Scientist: The target is a DUF1840 domain-containing protein from Pseudomonadota, possibly just one domain of it. The site consists mainly of helices and the loop between them, and the binder is an antibody Fv.

Target sequence: MVTQFSCSSSSTFIVTKDLAPIIFKTIEKEALSEGIILNHEFDASLSALKKIAELDIQTDGNIPLSVRFYPLIQMINVAKSSNDKFILWKSLR

Starting antibody: VH: EVKLQQSGAELVKPGASVKLSCTASGFSITDSVIHWVKQRPGQGLEWIGRISAIKGDTKYDPKFQGKATITVDMYSNIAYLRLTSLTSEDTAVYYCGRFLFVEGKDLWGAGTTVTVSS VL: DIELTQSPSSVPVTLGESVSISCRSSTSLSFANTNSALYWFLQRPGQSPQLLIYYASERASGVSDRFSGSGSGTDFTLRISRVEAGDFGVYYCLQGLQYPFTFGSGTKLEIK

A model of the two together, with the target as the first chain:
């Protein structure tokens, strides 16, 4: 199953089943079939994503976490600058 | 004020080994990924490898497998590059760097010159 | 390994001119809709490299808007407007899509 992230100010993107749990743990969200990142959570989520991306401790595979996290980092940055209220995620079957 | 301070120039004989140091100031190396880059005289940049310090996880360019070993000492806040079985091809400047690409920031040491001479 | 080919190898430029430098990848560097894991560095004579552009088109912190990156997939360009004395040196592209990271061969910008 894959997870779709969406926001009114950005194009949607899909996160693979191996990456989604890492993202949810990083931004301190439960791995529910749907949910939101609220505007007041943008700064904390952004800080956590950047920190985990910088550590790059994933030893399997050759793609840096900085690359894999960047679409969400970019979406949060755009949502902040546009003063969007939330970012939505939904599991797709 | 964050910086990476590299050890001084090395003059070494063929077949010997050398260990270069890269000391972090203003941040903890345990929270970082440190990269090593080689530049031969008058030549371009070559990526050697990197270490994620917290678990000692390393990645290397295959050309440097067996030649280079990257380690870290978390107590002293130092990353190391060990080069073995030195030849004239190893004569170069060696840079360490911390690259925060998601933030568009980079931090480099000044480089350490290694000269391999008989 | 992903191979990066830079052109030209050197370019003489008069102060105040604009110039473009090319980097081509053997494999697509795309990882998101409009993003590519391609980075540009400048190495001034006797100095360490300095990041200019990340993710193909984003300017690094403190970098002048005279520098702009463009391109996607396999073909990338760095444009330097109104060249100043501090812009001379060697420009390198780097792919950071996957390990091992690889640098291009460099483009030397020199005063005409």
């Amino acid at each position: 199953m894959v997870t779709q992230f969406s926001c009114s100010s950005s194009s949607t993107f899909i996160v693979t089943k191996d990456l989604a749990p890492i993202i949810f743990k990083t931004i301190e969200k439960e791995a529910l079939s749907e949910g939101i990142i609220l505007n007041h959570e943008f700064d904390a989520s952004l800080s956590a994503l950047k920190k985990i991306a910088e550590l790059d401790i994933q030893t399997d595979g050759n793609i840096p976490l900085s690359v894999r996290f960047y679409p969400l980092i970019q979406m949060i940055n755009v949502a902040k600058s546009s003063n969007d209220k939330f970012i939505l995620w939904k599991s797709l079957r | 004020e964050v910086k990476l301070q590299q050890s001084g120039a090395e003059l070494v004989k063929p077949g010997a080994s050398v260990k270069l140091s890269c000391t972090a100031s203003g941040f903890s190396i345990t929270d970082s990924v440190i990269h090593w880059v080689k530049q031969r005289p008058g030549q371009g940049l070559e990526w050697i490898g990197r270490i994620s310090a917290i678990k000692g996880d390393t990645k290397y360019d295959p050309k440097f497998q067996g030649k280079a070993t990257i380690t870290v000492d978390m107590y002293s806040n130092i990353a190391y590059l060990r080069l073995t079985s030195l030849t004239s091809e190893d004569t170069a400047v060696y840079y360490c760097g911390r690259f925060l690409f998601v933030e568009g920031k980079d931090l480099w040491g000044a480089g350490t010159t290694v000269t391999v001479s008989s | 390994d992903i191979e990066l080919t830079q052109s030209p190898s050197s370019v003489p430029v008069t102060l105040g001119e604009s110039v473009s430098i090319s980097c081509r990848s053997s494999t697509s560097l795309s990882f998101a809709n409009t993003n590519s894991a391609l980075y540009w560095f400048l190495q001034r004579p006797g100095q360490s490299p300095q990041l200019l552009i990340y993710y193909a088109s984003e300017r690094a912190s403190g970098v002048s808007d005279r520098f702009s990156g463009s391109g996607s997939g396999t073909d990338f360009t760095l444009r330097i407007s109104r060249v100043e004395a501090g812009d001379f040196g060697v420009y390198y592209c780097l792919q950071g899509l996957q390990y091992p990271f690889t640098f291009g061969s460099g483009t030397k910008l020199e005063i005409k």

Colleague: Every structure and binding outcome here comes from computation, not experiment. Numbering runs sequentially along each chain rather than following an antibody scheme. Each mutant is built on, and compared with, the incumbent, the best design so far.

Scientist: What does heavy-chain Ile54Pro with light-chain Tyr99Gly do?

Colleague: It is computed to be unfavorable. The isoleucine rests against target Ile57, while the tyrosine hydrogen-bonds to target Asp56, pairs backbones with Asn62, and packs against Asn62 and Pro64. Glycine removes the ring and proline restricts the backbone, but the mutant has no reliable pose to show which matters.

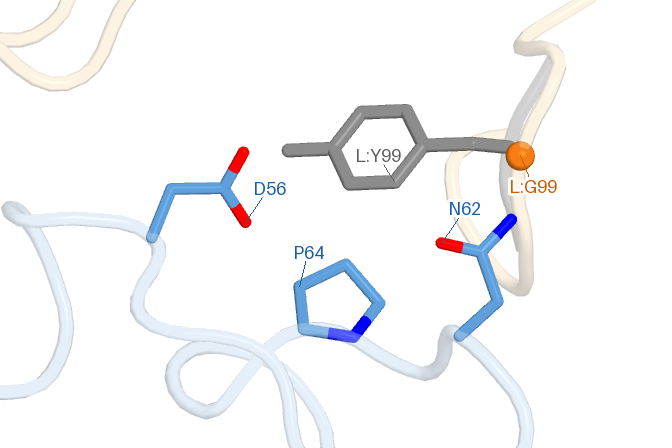
Light-chain Tyr99Gly near target Asp56, Asn62 and Pro64, with the old side chain gray, the new orange and target residues blue. Throughout, dashed lines are the polar contacts of just the one model drawn; a bond that most other predictions lack is treated as absent in the text.

Scientist: And heavy-chain Glu103Ser with light-chain Tyr99Asn?

Colleague: That pair is predicted to destabilize the complex greatly. The glutamate touches target Lys50 but sits near the like-charged Glu54. Any relief from repulsion is presumably outweighed by lost packing, though the new contacts are uncertain.

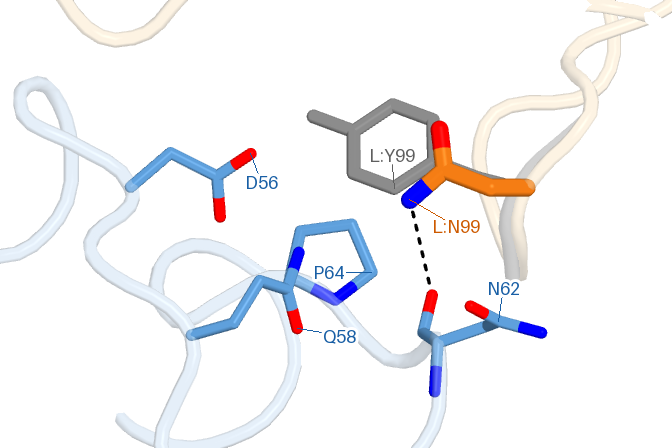
Light-chain Tyr99Asn near target Asp56, Gln58, Asn62 and Pro64.

Scientist: What about heavy-chain Asp31Asn with light-chain Tyr55Asn?

Colleague: It is computed to be unfavorable. Heavy-chain residue 31 only grazes the target either way. The light-chain asparagine keeps contact with target Tyr70 and hydrogen-bonds to it, but loses the tyrosine's bond to the target Ser66 backbone, perhaps for lack of reach.

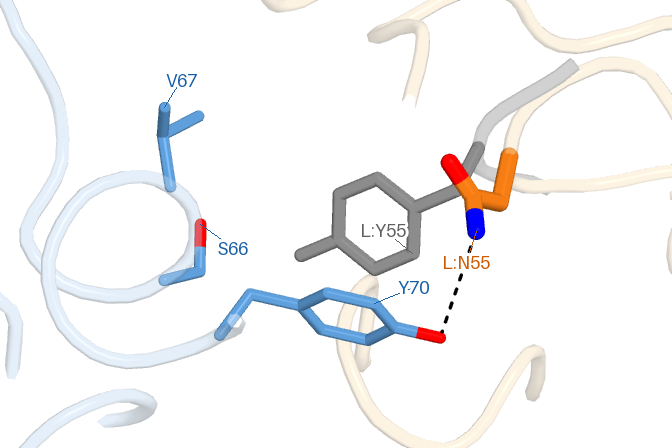
Light-chain Tyr55Asn beside target Ser66, Val67 and Tyr70.

Scientist: How do light-chain Thr34Ser and Tyr99Phe fare?

Colleague: They are predicted to destabilize the complex. The threonine has no lasting target contact, and phenylalanine lacks the tyrosine's hydroxyl. Losing the bond to target Asp56 is a plausible cause, although the mutant cannot be placed confidently.

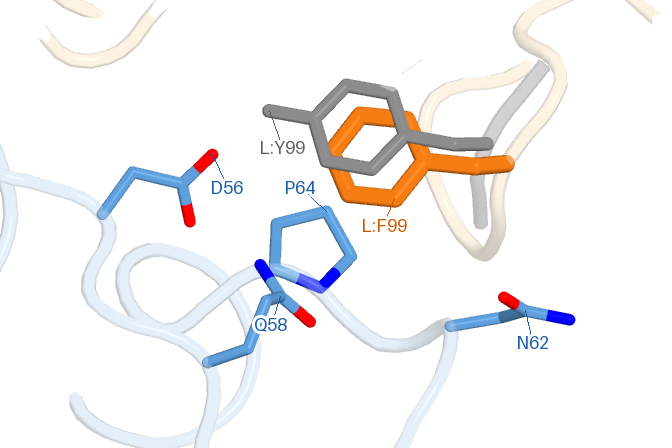
Light-chain Tyr99Phe near target Asp56, Gln58, Asn62 and Pro64.

Scientist: And light-chain Thr34Ser with Glu58Asp?

Colleague: This is computed to be about neutral, so the starting design remains the incumbent. The serine makes no steady contact, and the shorter acid still brushes target Tyr70. That points toward Tyr99Phe as the previous mutant's problem.

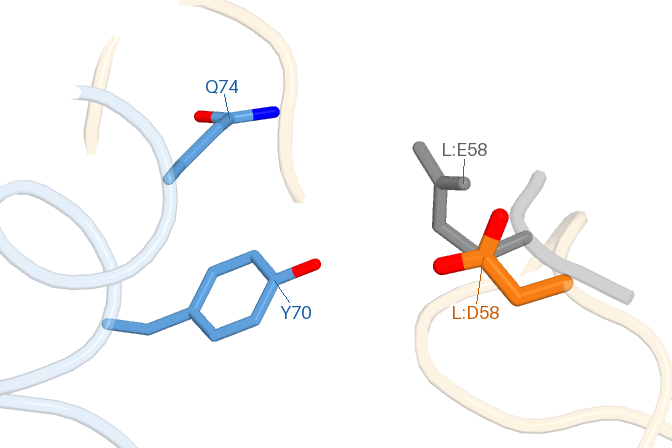
Light-chain Glu58Asp beside target Tyr70 and Gln74.

Scientist: What about heavy-chain Leu100Lys with light-chain Asn35Gly?

Colleague: It is predicted to stabilize the complex, and both mutations enter the incumbent. Lysine lies against target Glu54 as leucine does, and its positive charge may suit that acid, though no salt bridge appears. Glycine gives up the asparagine's contact with target Tyr70 and hydrogen bond to Gln74. Neither mutation can be credited alone.

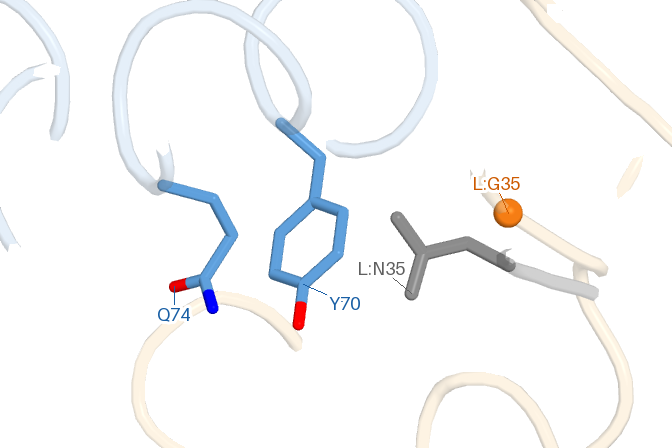
Light-chain Asn35Gly beside target Tyr70 and Gln74.

Scientist: And heavy-chain Ser52Gln with Thr58Val?

Colleague: The pair is computed to be favorable and is carried forward. Glutamine keeps serine's hydrogen bond to the target Leu55 backbone and also packs against that leucine, while heavy-chain residue 58 has no stable contact either way. Target Asp56 gains packing from light-chain Tyr99 but loses its backbone bond to heavy-chain Arg50. The longer polar side chain may help, though its effect isn't isolated.

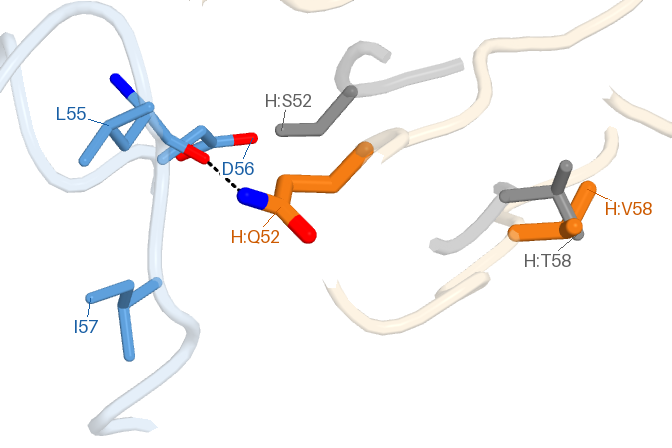
Heavy-chain Ser52Gln and Thr58Val with target Leu55, Asp56 and Ile57.

Scientist: What happens with heavy-chain Val102Asp and light-chain Phe31Ala?

Colleague: They are predicted to destabilize the complex severely. The valine nestles among target Lys50, Ser66 and Ile73, and the phenylalanine covers target Val67, Tyr70 and Pro71. No dependable pose emerges, but burying a charge and removing a ring could each spoil nonpolar packing.

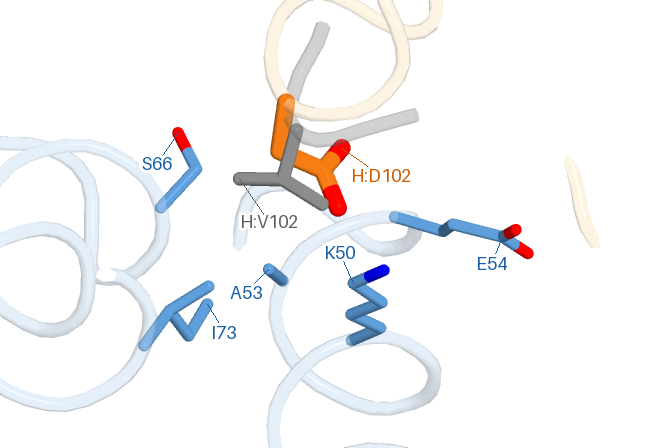
Heavy-chain Val102Asp among target Lys50, Ala53, Glu54, Ser66 and Ile73.

Scientist: How about heavy-chain Val33Lys with Gln52Ile?

Colleague: It is computed to be unfavorable. Lysine turns a glancing contact into a salt bridge with target Asp56. Isoleucine packs against target Leu55 and Asp56 but loses the backbone hydrogen bond, and light-chain Phe31 leaves target Tyr70. Such losses may outweigh the new bridge.

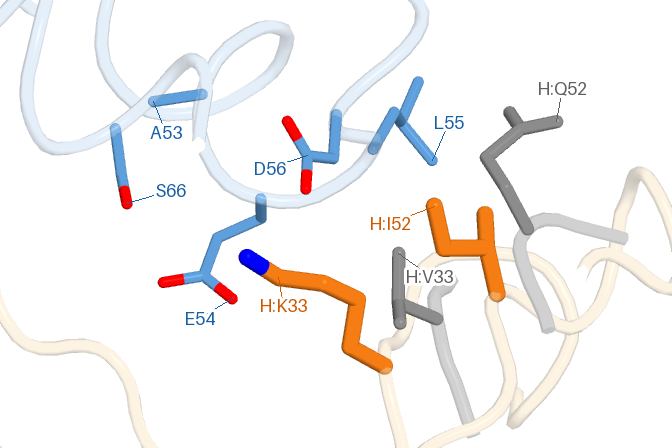
Heavy-chain Val33Lys and Gln52Ile near target Glu54, Leu55 and Asp56.

Scientist: And heavy-chain Gln52Tyr with Phe101Leu?

Colleague: That is computed to be strongly unfavorable. The phenylalanine only skims target Glu54, whereas the glutamine bonds to target Leu55. Tyrosine may be too bulky there, but the mutant's placement is unresolved.

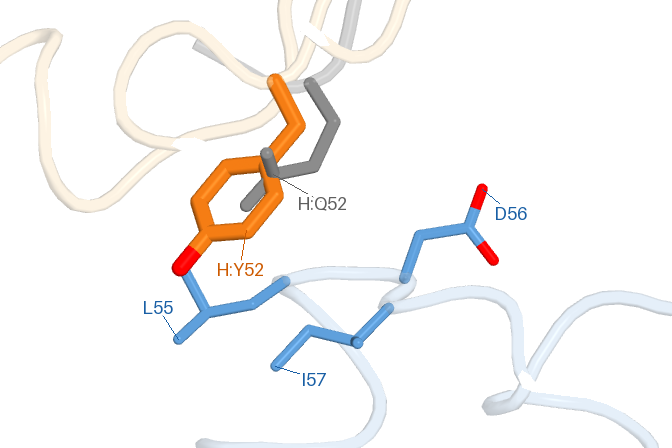
Heavy-chain Gln52Tyr with target Leu55, Asp56 and Ile57.

Scientist: What if heavy-chain Gln52Tyr comes with light-chain Glu58Asp?

Colleague: It is predicted to destabilize the complex greatly, again without a trustworthy pose. The acid swap, at the fringe of target Tyr70, appears in the neutral pair, so suspicion falls on the tyrosine replacing glutamine at target Leu55.

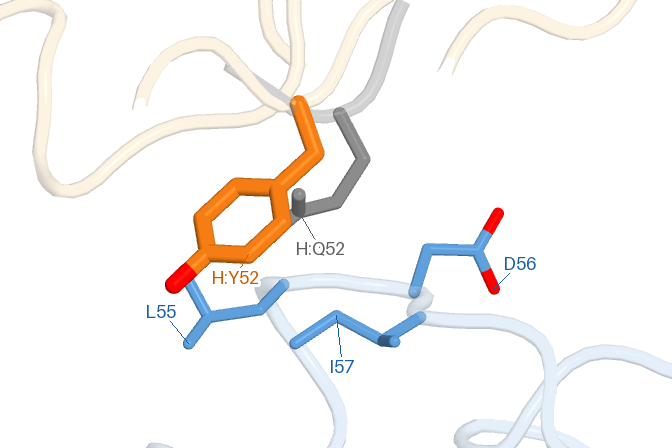
Heavy-chain Gln52Tyr beside target Leu55, Asp56 and Ile57.

Scientist: And light-chain Ala37Leu with Tyr99Thr?

Colleague: They are computed to be highly unfavorable. The alanine just reaches target Val67. Leucine might crowd it, and threonine probably cannot span target Asp56, Asn62 and Pro64 as tyrosine does, but the new geometry is uncertain.

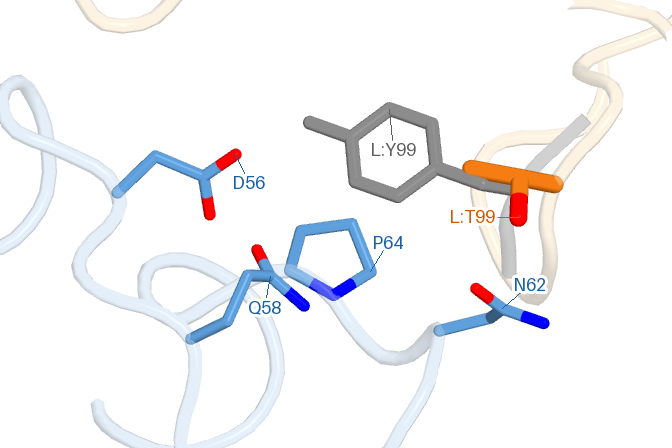
Light-chain Tyr99Thr, laid onto the earlier design's pose, near target Asp56, Asn62 and Pro64.

Scientist: What about heavy-chain Gln52Met with Lys59Glu?

Colleague: This is predicted to destabilize the complex sharply. Methionine cannot donate glutamine's hydrogen bond to target Leu55. The lysine touches target Gln58 and bonds to Asn62, and reversing its charge may repel the loop carrying target Asp56. Without a credible pose, that remains inference.

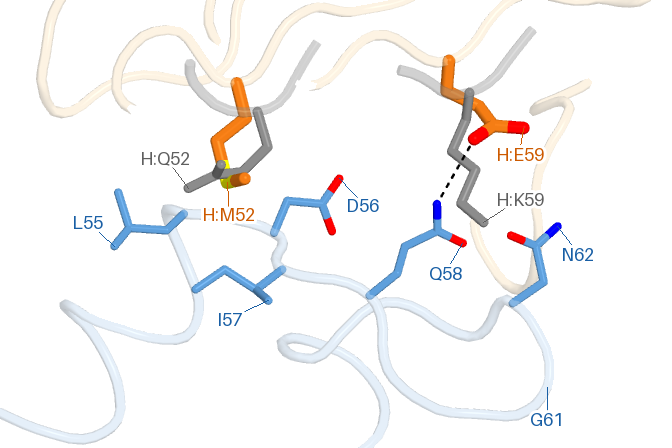
Heavy-chain Gln52Met and Lys59Glu near target Leu55, Asp56, Gln58 and Asn62.

Scientist: How do light-chain Leu97Pro and Phe101Tyr fare?

Colleague: They are computed to be unfavorable. Proline, like leucine, only grazes the target, and either aromatic ring rests on target Pro64. The contacts don't explain this result.

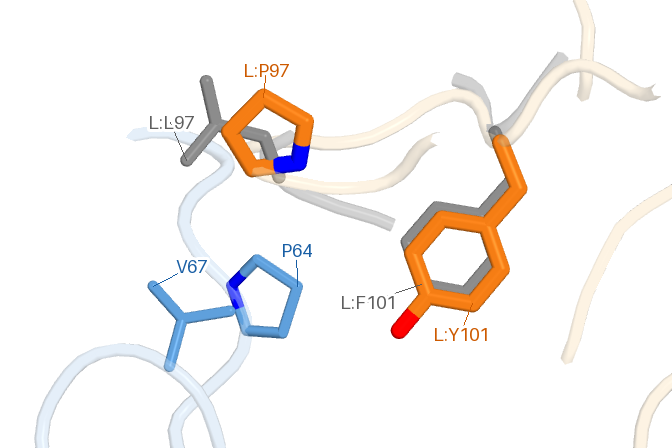
Light-chain Leu97Pro and Phe101Tyr beside target Pro64 and Val67.

Scientist: And heavy-chain Phe99Thr with light-chain Ala37Val?

Colleague: The pair is predicted to stabilize the complex and joins the incumbent. Valine packs against target Val67, which alanine scarcely reaches, while heavy-chain residue 99 stays marginal at target Glu54. Light-chain Phe31 trades target Tyr70 for Ile63 and Arg68, light-chain Thr34 meets target Pro71, and heavy-chain Lys59 loses its contacts. Closer light-chain packing may be responsible, but the mutations aren't separated.

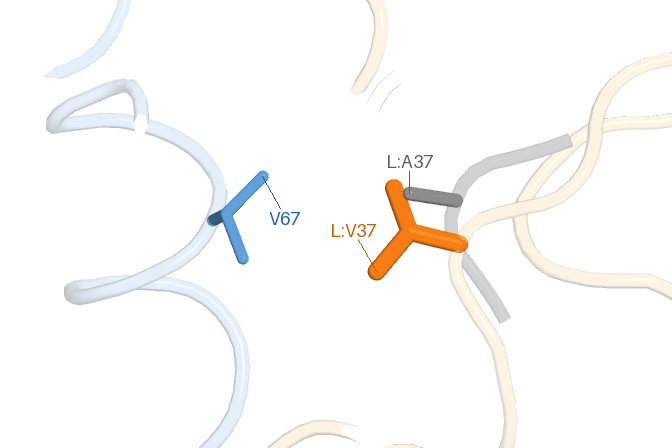
Light-chain Ala37Val beside target Val67.

Scientist: What about light-chain Glu58Asp with Tyr99Asn?

Colleague: It is computed to be strongly unfavorable. The aspartate gains a hydrogen bond to target Tyr70. The asparagine keeps a backbone bond with target Asn62 but loses the Asp56 bond and the packing against Asn62 and Pro64, probably the larger effect.

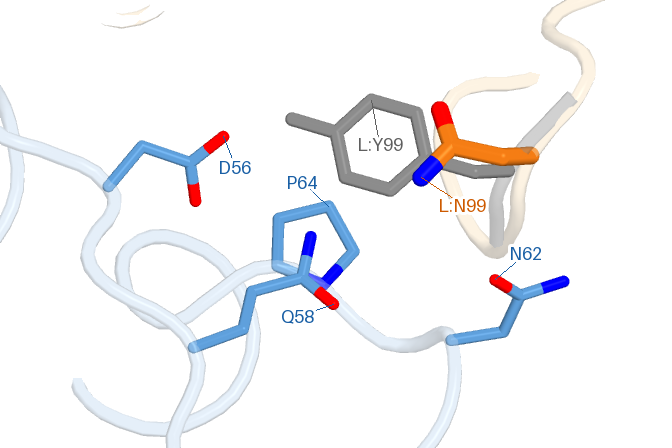
Light-chain Tyr99Asn with target Asp56, Gln58, Asn62 and Pro64.

Scientist: And heavy-chain Thr99Leu with light-chain Glu58Asp?

Colleague: They are predicted to destabilize the complex. The aspartate again bonds to target Tyr70, leucine merely brushes target Glu54 as threonine does, and heavy-chain Glu103 leaves target Lys50. Heavy-chain position 99 may prefer a small polar residue, though its direct contacts don't show why.

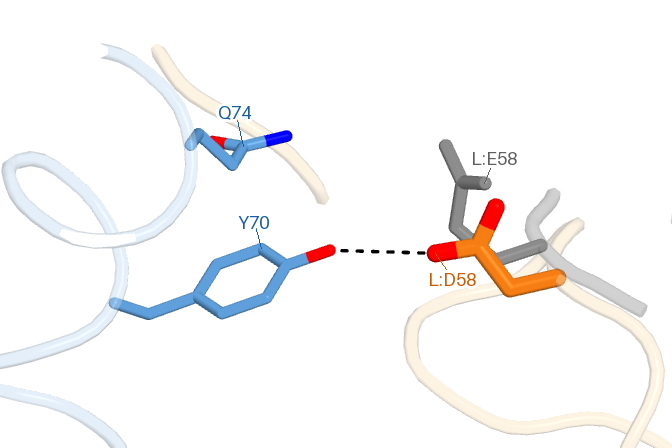
Light-chain Glu58Asp near target Tyr70 and Gln74.

Scientist: What does heavy-chain Arg50Asn with light-chain Gly96Val do?

Colleague: It is computed to be highly unfavorable. Asparagine loses the arginine's salt bridge to target Asp56, a likely cost, while valine, like glycine, hardly meets target Pro64 and Val67. Packing against target Lys50 and Asn62 also diminishes elsewhere.

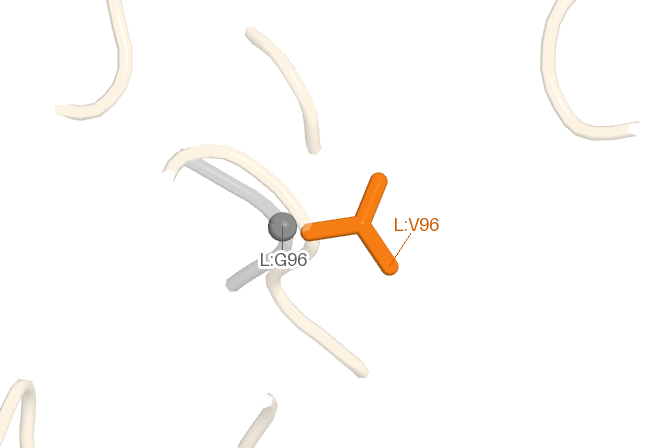
Light-chain Gly96Val, with no target residue close enough to draw.

Scientist: Which design is best overall?

Colleague: The incumbent carrying heavy-chain Ser52Gln, Thr58Val, Phe99Thr and Leu100Lys, with light-chain Asn35Gly and Ala37Val. It is computed to be far more favorable than the start, with a confidently modelled interface.

Its sequence: VH: EVKLQQSGAELVKPGASVKLSCTASGFSITDSVIHWVKQRPGQGLEWIGRIQAIKGDVKYDPKFQGKATITVDMYSNIAYLRLTSLTSEDTAVYYCGRTKFVEGKDLWGAGTTVTVSS VL: DIELTQSPSSVPVTLGESVSISCRSSTSLSFANTGSVLYWFLQRPGQSPQLLIYYASERASGVSDRFSGSGSGTDFTLRISRVEAGDFGVYYCLQGLQYPFTFGSGTKLEIK

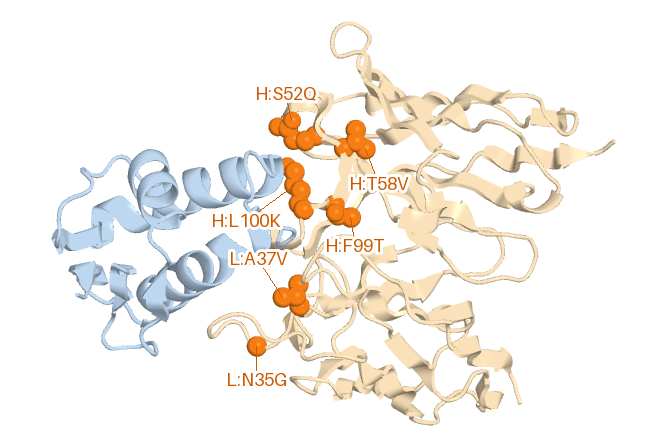
The whole final complex, target pale blue and binder pale orange, with side chains that differ from the start as orange spheres.

Scientist: So what does this target want from a binder?

Colleague: The predictions favor holding target Asp56 with a salt bridge from heavy-chain Arg50 and a hydrogen bond from light-chain Tyr99, which also packs against target Asn62 and Pro64. They favor a slender hydrogen-bond donor, heavy-chain Gln52, at the target Leu55 backbone, and possibly a positive charge, heavy-chain Lys100, beside target Glu54. The target helix spanning Ser66 to Ile73 suits nonpolar packing from heavy-chain Val102 and light-chain Phe31 and Val37.

Because the mutations come in pairs, individual assignments are inferences. Still, the predictions argue against replacing light-chain Tyr99, even with phenylalanine, putting hydrophobic or aromatic residues at heavy-chain position 52, removing the arginine's charge, or charging or trimming the nonpolar contacts.